User: The target is EspC, a type VII (ESX) excreted virulence factor from Saccharopolyspora.

Target sequence: MAWQVGEAAAALGDRLRDPAVPHSVEEIEQVMRGFSLTVEGMAVGCGGVTEWLRAAGHVGPLSGHASVMSERLSHIGKELTRLADAIEKAQKRAS

My starting 65-residue minibinder: SLTVEMLLGMPEETLKRMIIEAKEEVESDHPASPGELARKIGLLFQAIGKKFVQESREGKASPNN

A model of the two together, with the target as the first chain:
């Protein structure tokens, strides 16, 4: 399941990069909000990996690295939301 | 509108179908708006991540067992 959703996200990215297809600022804002949801889902998944590793007895560096990656992904998700908010504000000033 | 809670309540085969349909729609001639597709894809990722956590807590997703 996860790799197929990743393929859909990559295809969407390829479509956004196509110079022959124009996109509104509102569409890009909504894409950034969708990317934030994606990254936060990855953060949740990495948190699950952390728990799984600890339950399997790997309480040292591996579980620590997974936990740090989960925290970093969560932070990036919040930054993507802030970017979407900034894009929305810029659109309102330009209109 | 679609939520992560709704996706978590769906059978796994329904989620698989939705993932395939999202990929097909992104690749289609007349897709939904990029924002709507990105939101749907993001919700699917969140549901998958949360299902993995739930299965790990129940002991279903352990590859070392």
């Amino acid at each position: 399941m996860a790799w197929q959703v990743g393929e859909a996200a990559a295809a969407l990215g390829d479509r956004l990069r196509d110079p022959a297809v124009p996109h509104s600022v509102e569409e890009i804002e909504q894409v950034m909000r969708g990317f934030s949801l994606t990254v936060e889902g990855m953060a949740v998944g990495c948190g699950g990996v952390t728990e799984w590793l600890r339950a399997a007895g790997h309480v040292g560096p591996l579980s620590g690295h997974a936990s740090v990656m989960s925290e970093r992904l969560s932070h990036i998700g919040k930054e993507l939301t802030r970017l979407a908010d900034a894009i929305e504000k810029a659109q309102k000033r330009a209109s | 509108s679609l939520t992560v809670e709704m996706l978590l309540g769906m059978p796994e085969e329904t989620l698989k179908r939705m993932i395939i349909e999202a990929k097909e729609e992104v690749e289609s001639d007349h897709p939904a708006s990029p924002g709507e597709l990105a939101r749907k894809i993001g919700l699917l990722f969140q549901a998958i991540g949360k299902k993995f956590v739930q299965e790990s807590r129940e002991g279903k997703a352990s590859p070392n067992n």

Where is the site?

Model: It is a mostly helical surface, spanning target M1 to L16 and H23 to A56. All structures and outcomes here are inferred from computation, not measured. Each variant is compared with the template, the best design so far.

User: Is I41P/I48V an upgrade over the start?

Model: Both isoleucines sit in binder helix 3, with unknown contacts because the start cannot be placed reliably on the target. It's a predicted downgrade. Placement stays uncertain, and proline may disrupt the helix.

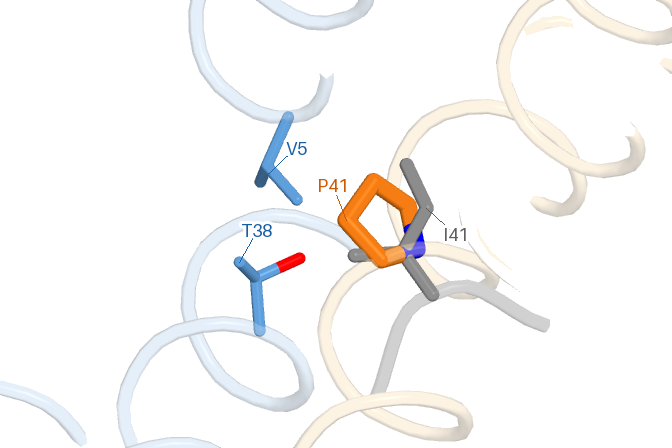
I41P near target V5 and T38, with the old binder laid onto the new pose, the old side chain gray, the new orange and target residues blue. Only one of the repeated predictions is pictured each time, with dashes for its possible hydrogen bonds; the discussion ignores those that don't recur across predictions.

User: What happens to binding with E27D/F45V?

Model: Binder E27 is in helix 2 and F45 in helix 3, neither with known partners. Predicted binding stays about level, still without a dependable pose.

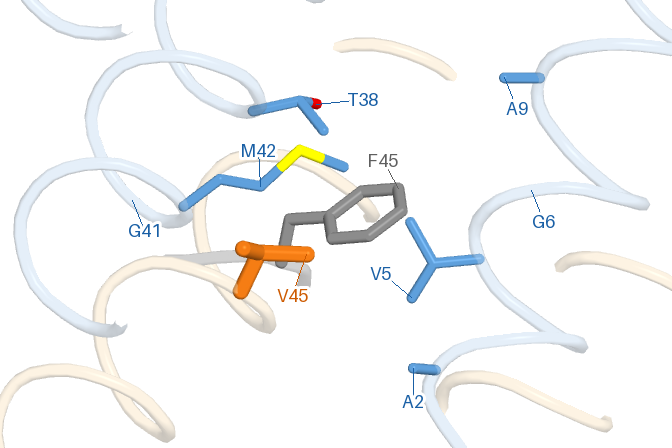
F45V near target V5, T38 and M42.

User: Is V26A/L43R worth synthesizing for tighter binding?

Model: These replacements also fall in helices 2 and 3 of the unplaced binder. Probably not; computed binding looks unchanged, and there are no trustworthy contacts to interpret.

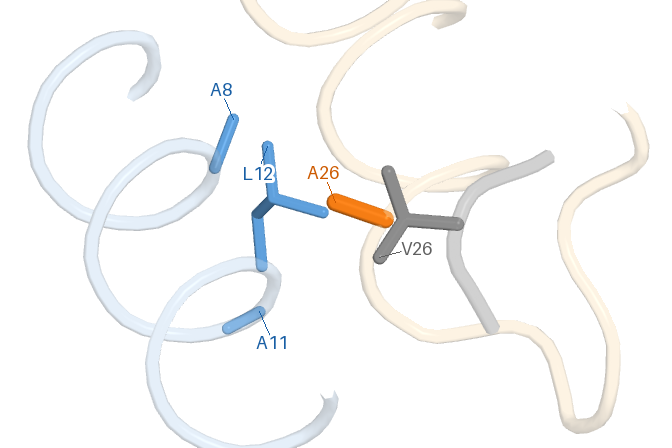
V26A near target A8, A11 and L12.

User: Rate G42L/S62P as a modification.

Model: Binder G42 lies in helix 3 and S62 in a loop, their partners unknown. The pair is predicted to be harmful. With the pose unresolved, the cause is unclear.

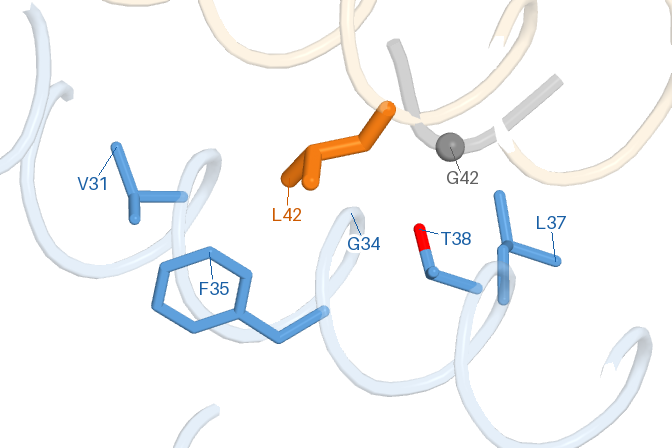
G42L near target G34, L37 and T38.

User: Is I19A/P34L an upgrade?

Model: Binder I19, in helix 2, and P34, in helix 3, have no assignable contacts. Yes, it's a predicted upgrade and becomes the template. The binder now has a defined pose: A19 rests against target Q4 and V5, while L34 meets target L12, R15 and E27, with a backbone hydrogen bond to that glutamate. Leucine plausibly supplies a nonpolar anchor, though neither replacement is tested alone.

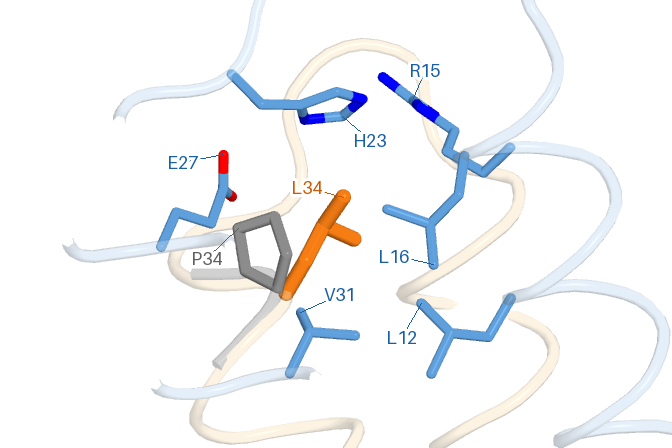
P34L near target L12, R15 and E27.

User: What happens when the binder carries F45A?

Model: Binder F45 lies against target V5, T38 and M42. Predicted binding improves, and the replacement is kept. A45 retains only target T38, and binder L44 leaves target V5. The ring may have held the helices apart. Valine's earlier lack of effect came with another replacement and no settled pose.

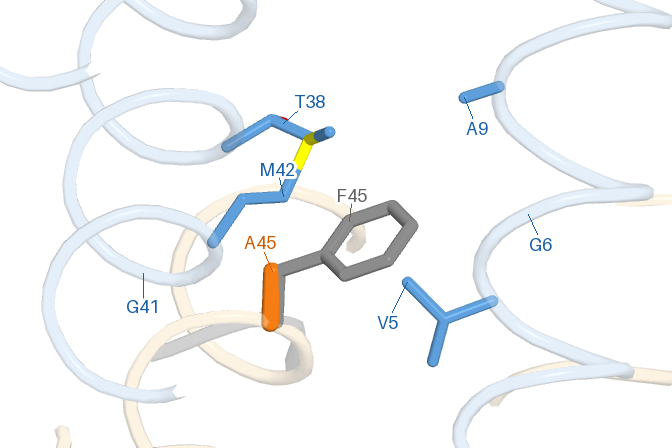
F45A near target V5, T38 and M42.

User: Is A38T/G42Y worth making?

Model: In binder helix 3, A38 touches target V31, and G42 makes a backbone hydrogen bond to target T38. No, it's predicted to bind far worse. The defined pose disappears, suggesting that one or both larger side chains lack room.

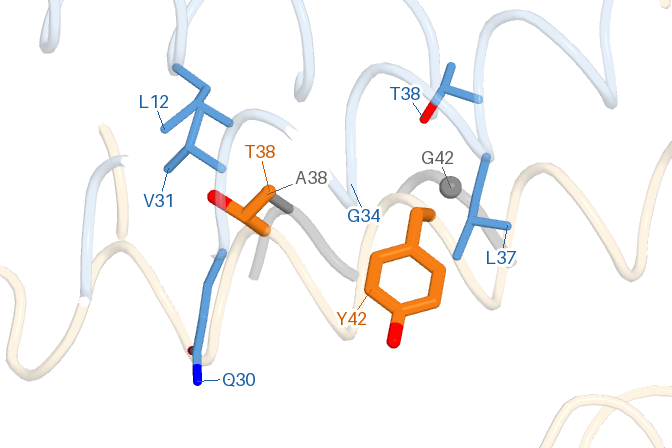
A38T/G42Y near target V31, G34 and T38.

User: How would you rate R57W?

Model: Binder R57, in helix 3, forms a salt bridge with target E51. Harmful, the prediction says. Tryptophan touches that glutamate but cannot pair with its charge, a likely cost. Binder G42 also loses its hydrogen bond, and binder F52 its contact with target W52.

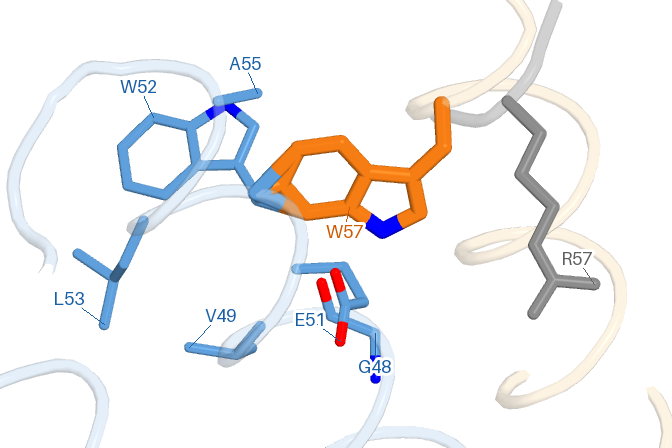
R57W near target E51, W52 and A55.

User: Is A38F/F52Y an upgrade over the template?

Model: Binder A38 meets target V31, while F52, further along helix 3, covers target G48, V49 and W52. No, it's a large predicted downgrade, and no reliable pose remains. Crowding at position 38 would fit the threonine variant too, but tyrosine's added hydroxyl could contribute.

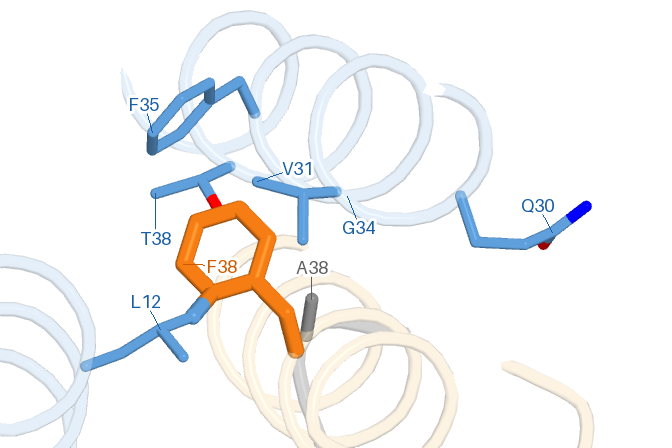
A38F near target L12, V31 and G34.

User: What does K23R do to binding?

Model: Binder K23, in helix 2, leans on target E7 and A8. Binding is expected to stay level, so lysine remains. Arginine keeps both contacts and adds a salt bridge to target E7, while binder G42 loses its hydrogen bond. Competition from water may limit the new charge pair's value.

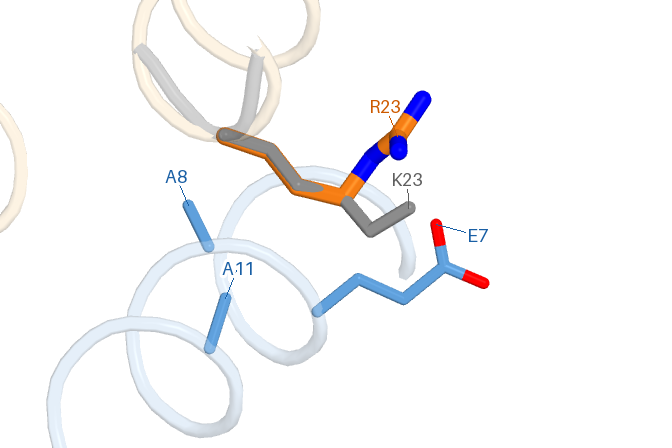
K23R near target E7, A8 and A11.

User: Would L34V/G35W be worth synthesizing?

Model: Binder L34 contacts target L12, R15 and E27; its neighbor G35 grazes target E27, Q30 and V31. No, modelled binding is far worse. V34 only skims leucine's partners, while W35 presses on target E27 and Q30. Binder V26 gains target R15, and G42's hydrogen bond goes. A shortened anchor, an intruding ring or both could be responsible.

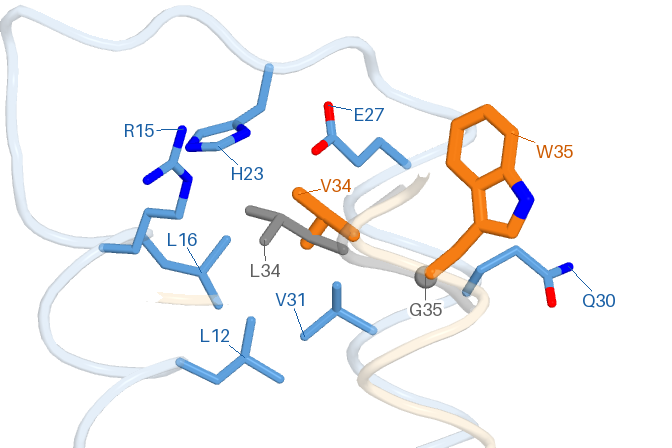
L34V/G35W near target L12, R15, E27 and Q30.

User: Rate G35R alone.

Model: Binder G35 has only that glancing contact. The replacement is predicted to be harmful. Arginine reaches target Q30 and binder V26 gains target R15, but binder L34 loses target L12. Bulk here seems to shift the neighboring anchor.

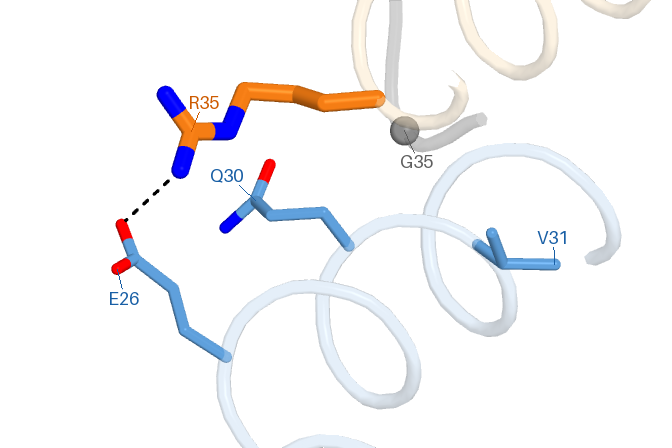
G35R near target E26, Q30 and V31.

User: Is I48A an upgrade?

Model: Binder I48 sits against target M1, A2 and V5. Yes, it's a computed upgrade and joins the template. Alanine merely brushes target M1, and binder G42's hydrogen bond is lost, but binder V53 now meets target V44. Trimming may let helix 3 settle better further along.

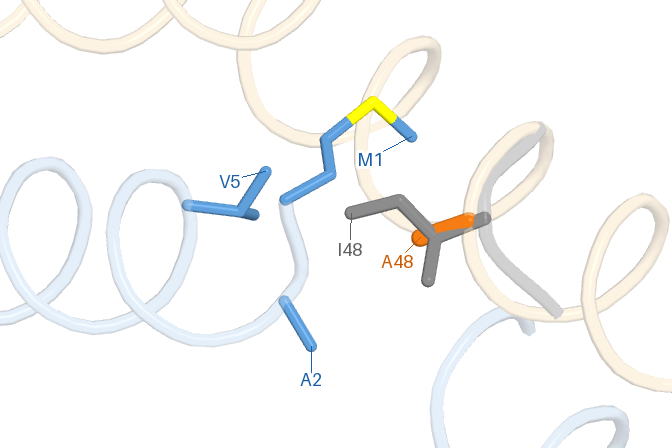
I48A near target M1, A2 and V5.

User: What happens with S56D/R57K?

Model: In binder helix 3, S56 touches target W52 and R57 pairs with target E51. Predicted binding deteriorates. Aspartate keeps the tryptophan contact, but lysine finds no stable partner. The missing salt bridge may matter, as may added negative charge near target E51.

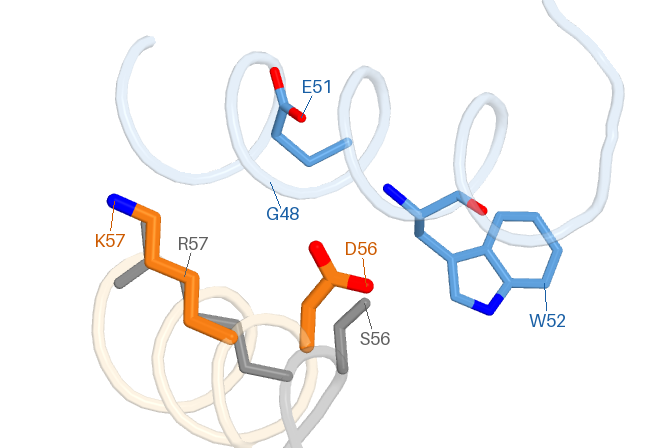
S56D/R57K near target G48, E51 and W52.

User: Is E12S/G49P worth making for tighter binding?

Model: Binder E12, in helix 2, hydrogen-bonds to target M1's backbone; G49, in helix 3, skims target G41, V44 and G45. No, it's expected to bind far worse. Serine loses the hydrogen bond, and proline presses on target V44 and G45. Binder L43 gains target L37, but binder F52 and V53 lose target G48, V49 and V44. Proline may distort the helix, though its effect isn't isolated.

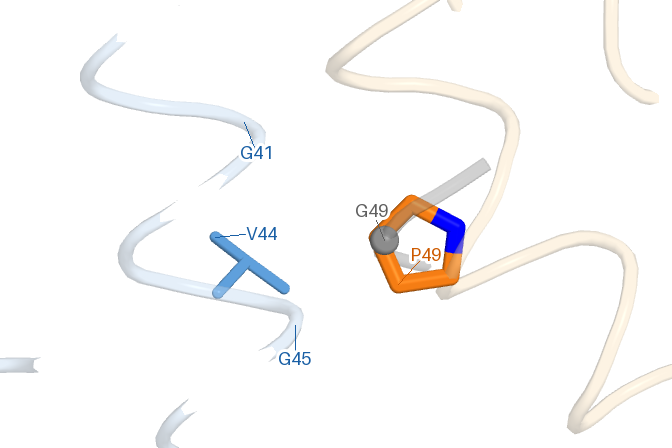
G49P near target G41, V44 and G45.

User: Rate A45L/R57K.

Model: Binder A45 touches target T38, and R57 bridges to target E51. Very harmful, by prediction. Leucine adds target V5 and M42, and binder L44 regains V5, recreating the pattern seen with phenylalanine. Lysine hardly reaches target E51. Renewed bulk and the lost salt bridge may both count.

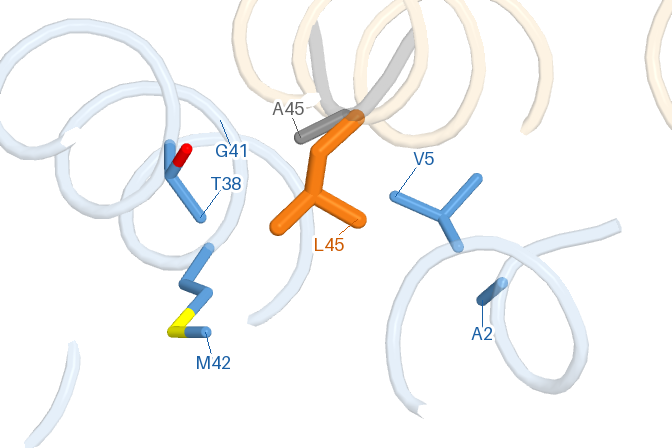
A45L near target V5, T38 and M42.

User: Is K23L/G49F an upgrade?

Model: Binder K23 contacts target E7 and A8, and G49 lightly meets target G41, V44 and G45. No, it's a large predicted downgrade. Leucine keeps lysine's partners, while phenylalanine lands on target G41, M42 and G45. Binder E27, Q46 and A61 lose their links to target A11, G41 and W52, respectively. The ring may wedge the helices apart, though K23L could share the blame.

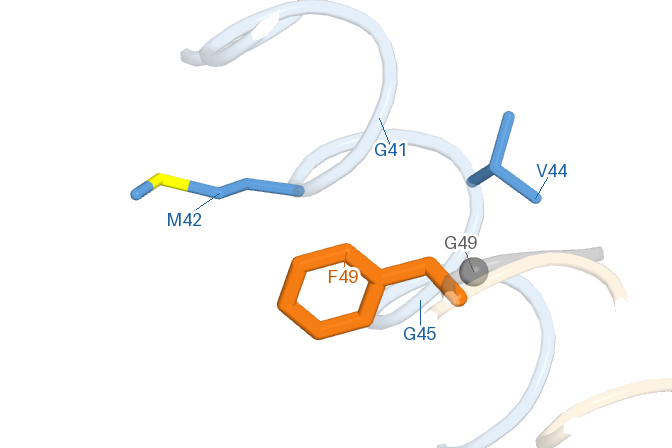
G49F near target G41, M42 and G45.

User: What happens to binding with A19L/S56V?

Model: Binder A19 touches target Q4 and V5, and S56 touches target W52. Predicted binding improves, and both replacements are carried forward. Those contacts persist, and valine adds target E51. Binder A38 and I41 gain target L12 as L34 releases it; A45 gains target V5, and I41 leaves target A9. More nonpolar surface may improve the fit, but neither replacement earns sole credit.

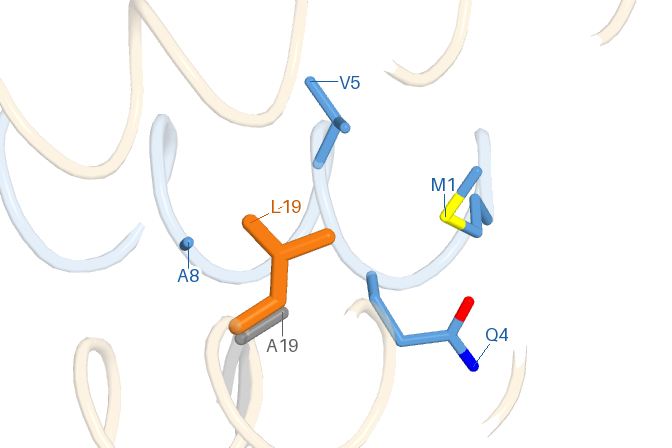
A19L near target Q4, V5 and A8.

User: Is P63A worth synthesizing?

Model: Binder P63, in the terminal loop, rests on target W52 and A56. Probably not; predicted binding looks unchanged, so proline stays. Alanine keeps only target A56, and binder A61 loses its backbone hydrogen bond to target W52, suggesting these lost contacts contribute little.

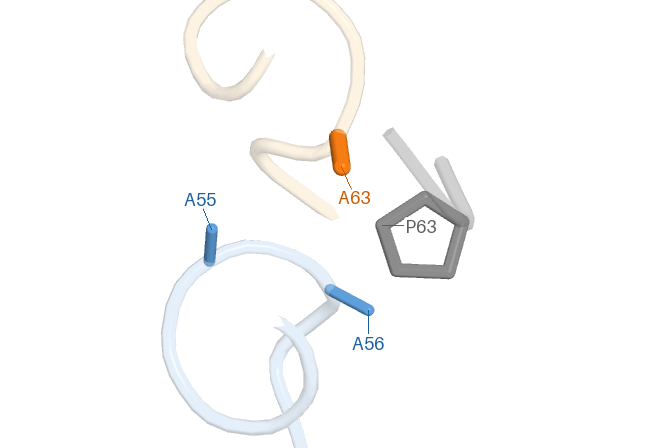
P63A near target A55 and A56, with the old binder laid onto the new pose.

User: Which design ranks best overall?

Model: The one carrying I19L/P34L/F45A/I48A/S56V, which has a confidently modelled interface and far better predicted binding than the start.

Its sequence: SLTVEMLLGMPEETLKRMLIEAKEEVESDHPASLGELARKIGLLAQAAGKKFVQEVREGKASPNN

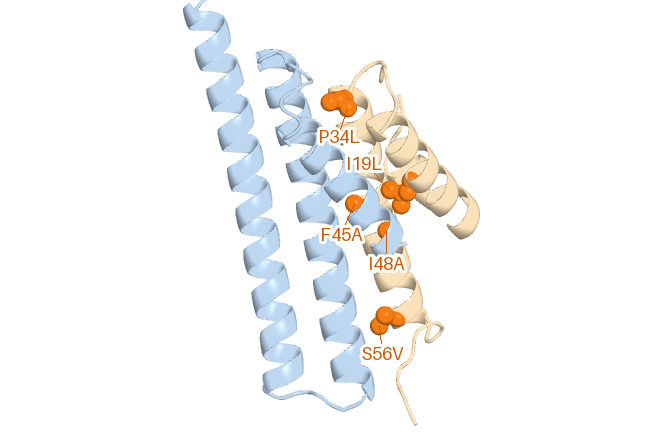
The final complex, with the target pale blue, the binder pale orange and side chains differing from the start as orange spheres.

User: What does this target want from a binder?

Model: The predictions favor a closely seated helix 3 with small residues facing the target: alanine at binder positions 38, 45 and 48, and glycine at 35, 42 and 49. Single replacements support this at 35, 45 and 48; the rest is inferred from pairs.

Around that face, they favor nonpolar binder side chains: L19 against target Q4 and V5, L34 against target R15 and E27, I41 against target A8 and L12, F52 over target G48 and V49, V53 against target V44, and V56 beside target W52. Arginine is preferred at binder 57, pairing with target E51, while position 23 tolerates arginine and 63 alanine.

They disfavor bulk on the small-residue face, proline within helix 3, and giving up the salt bridge to target E51. Extra contacts alone do not ensure better predicted binding.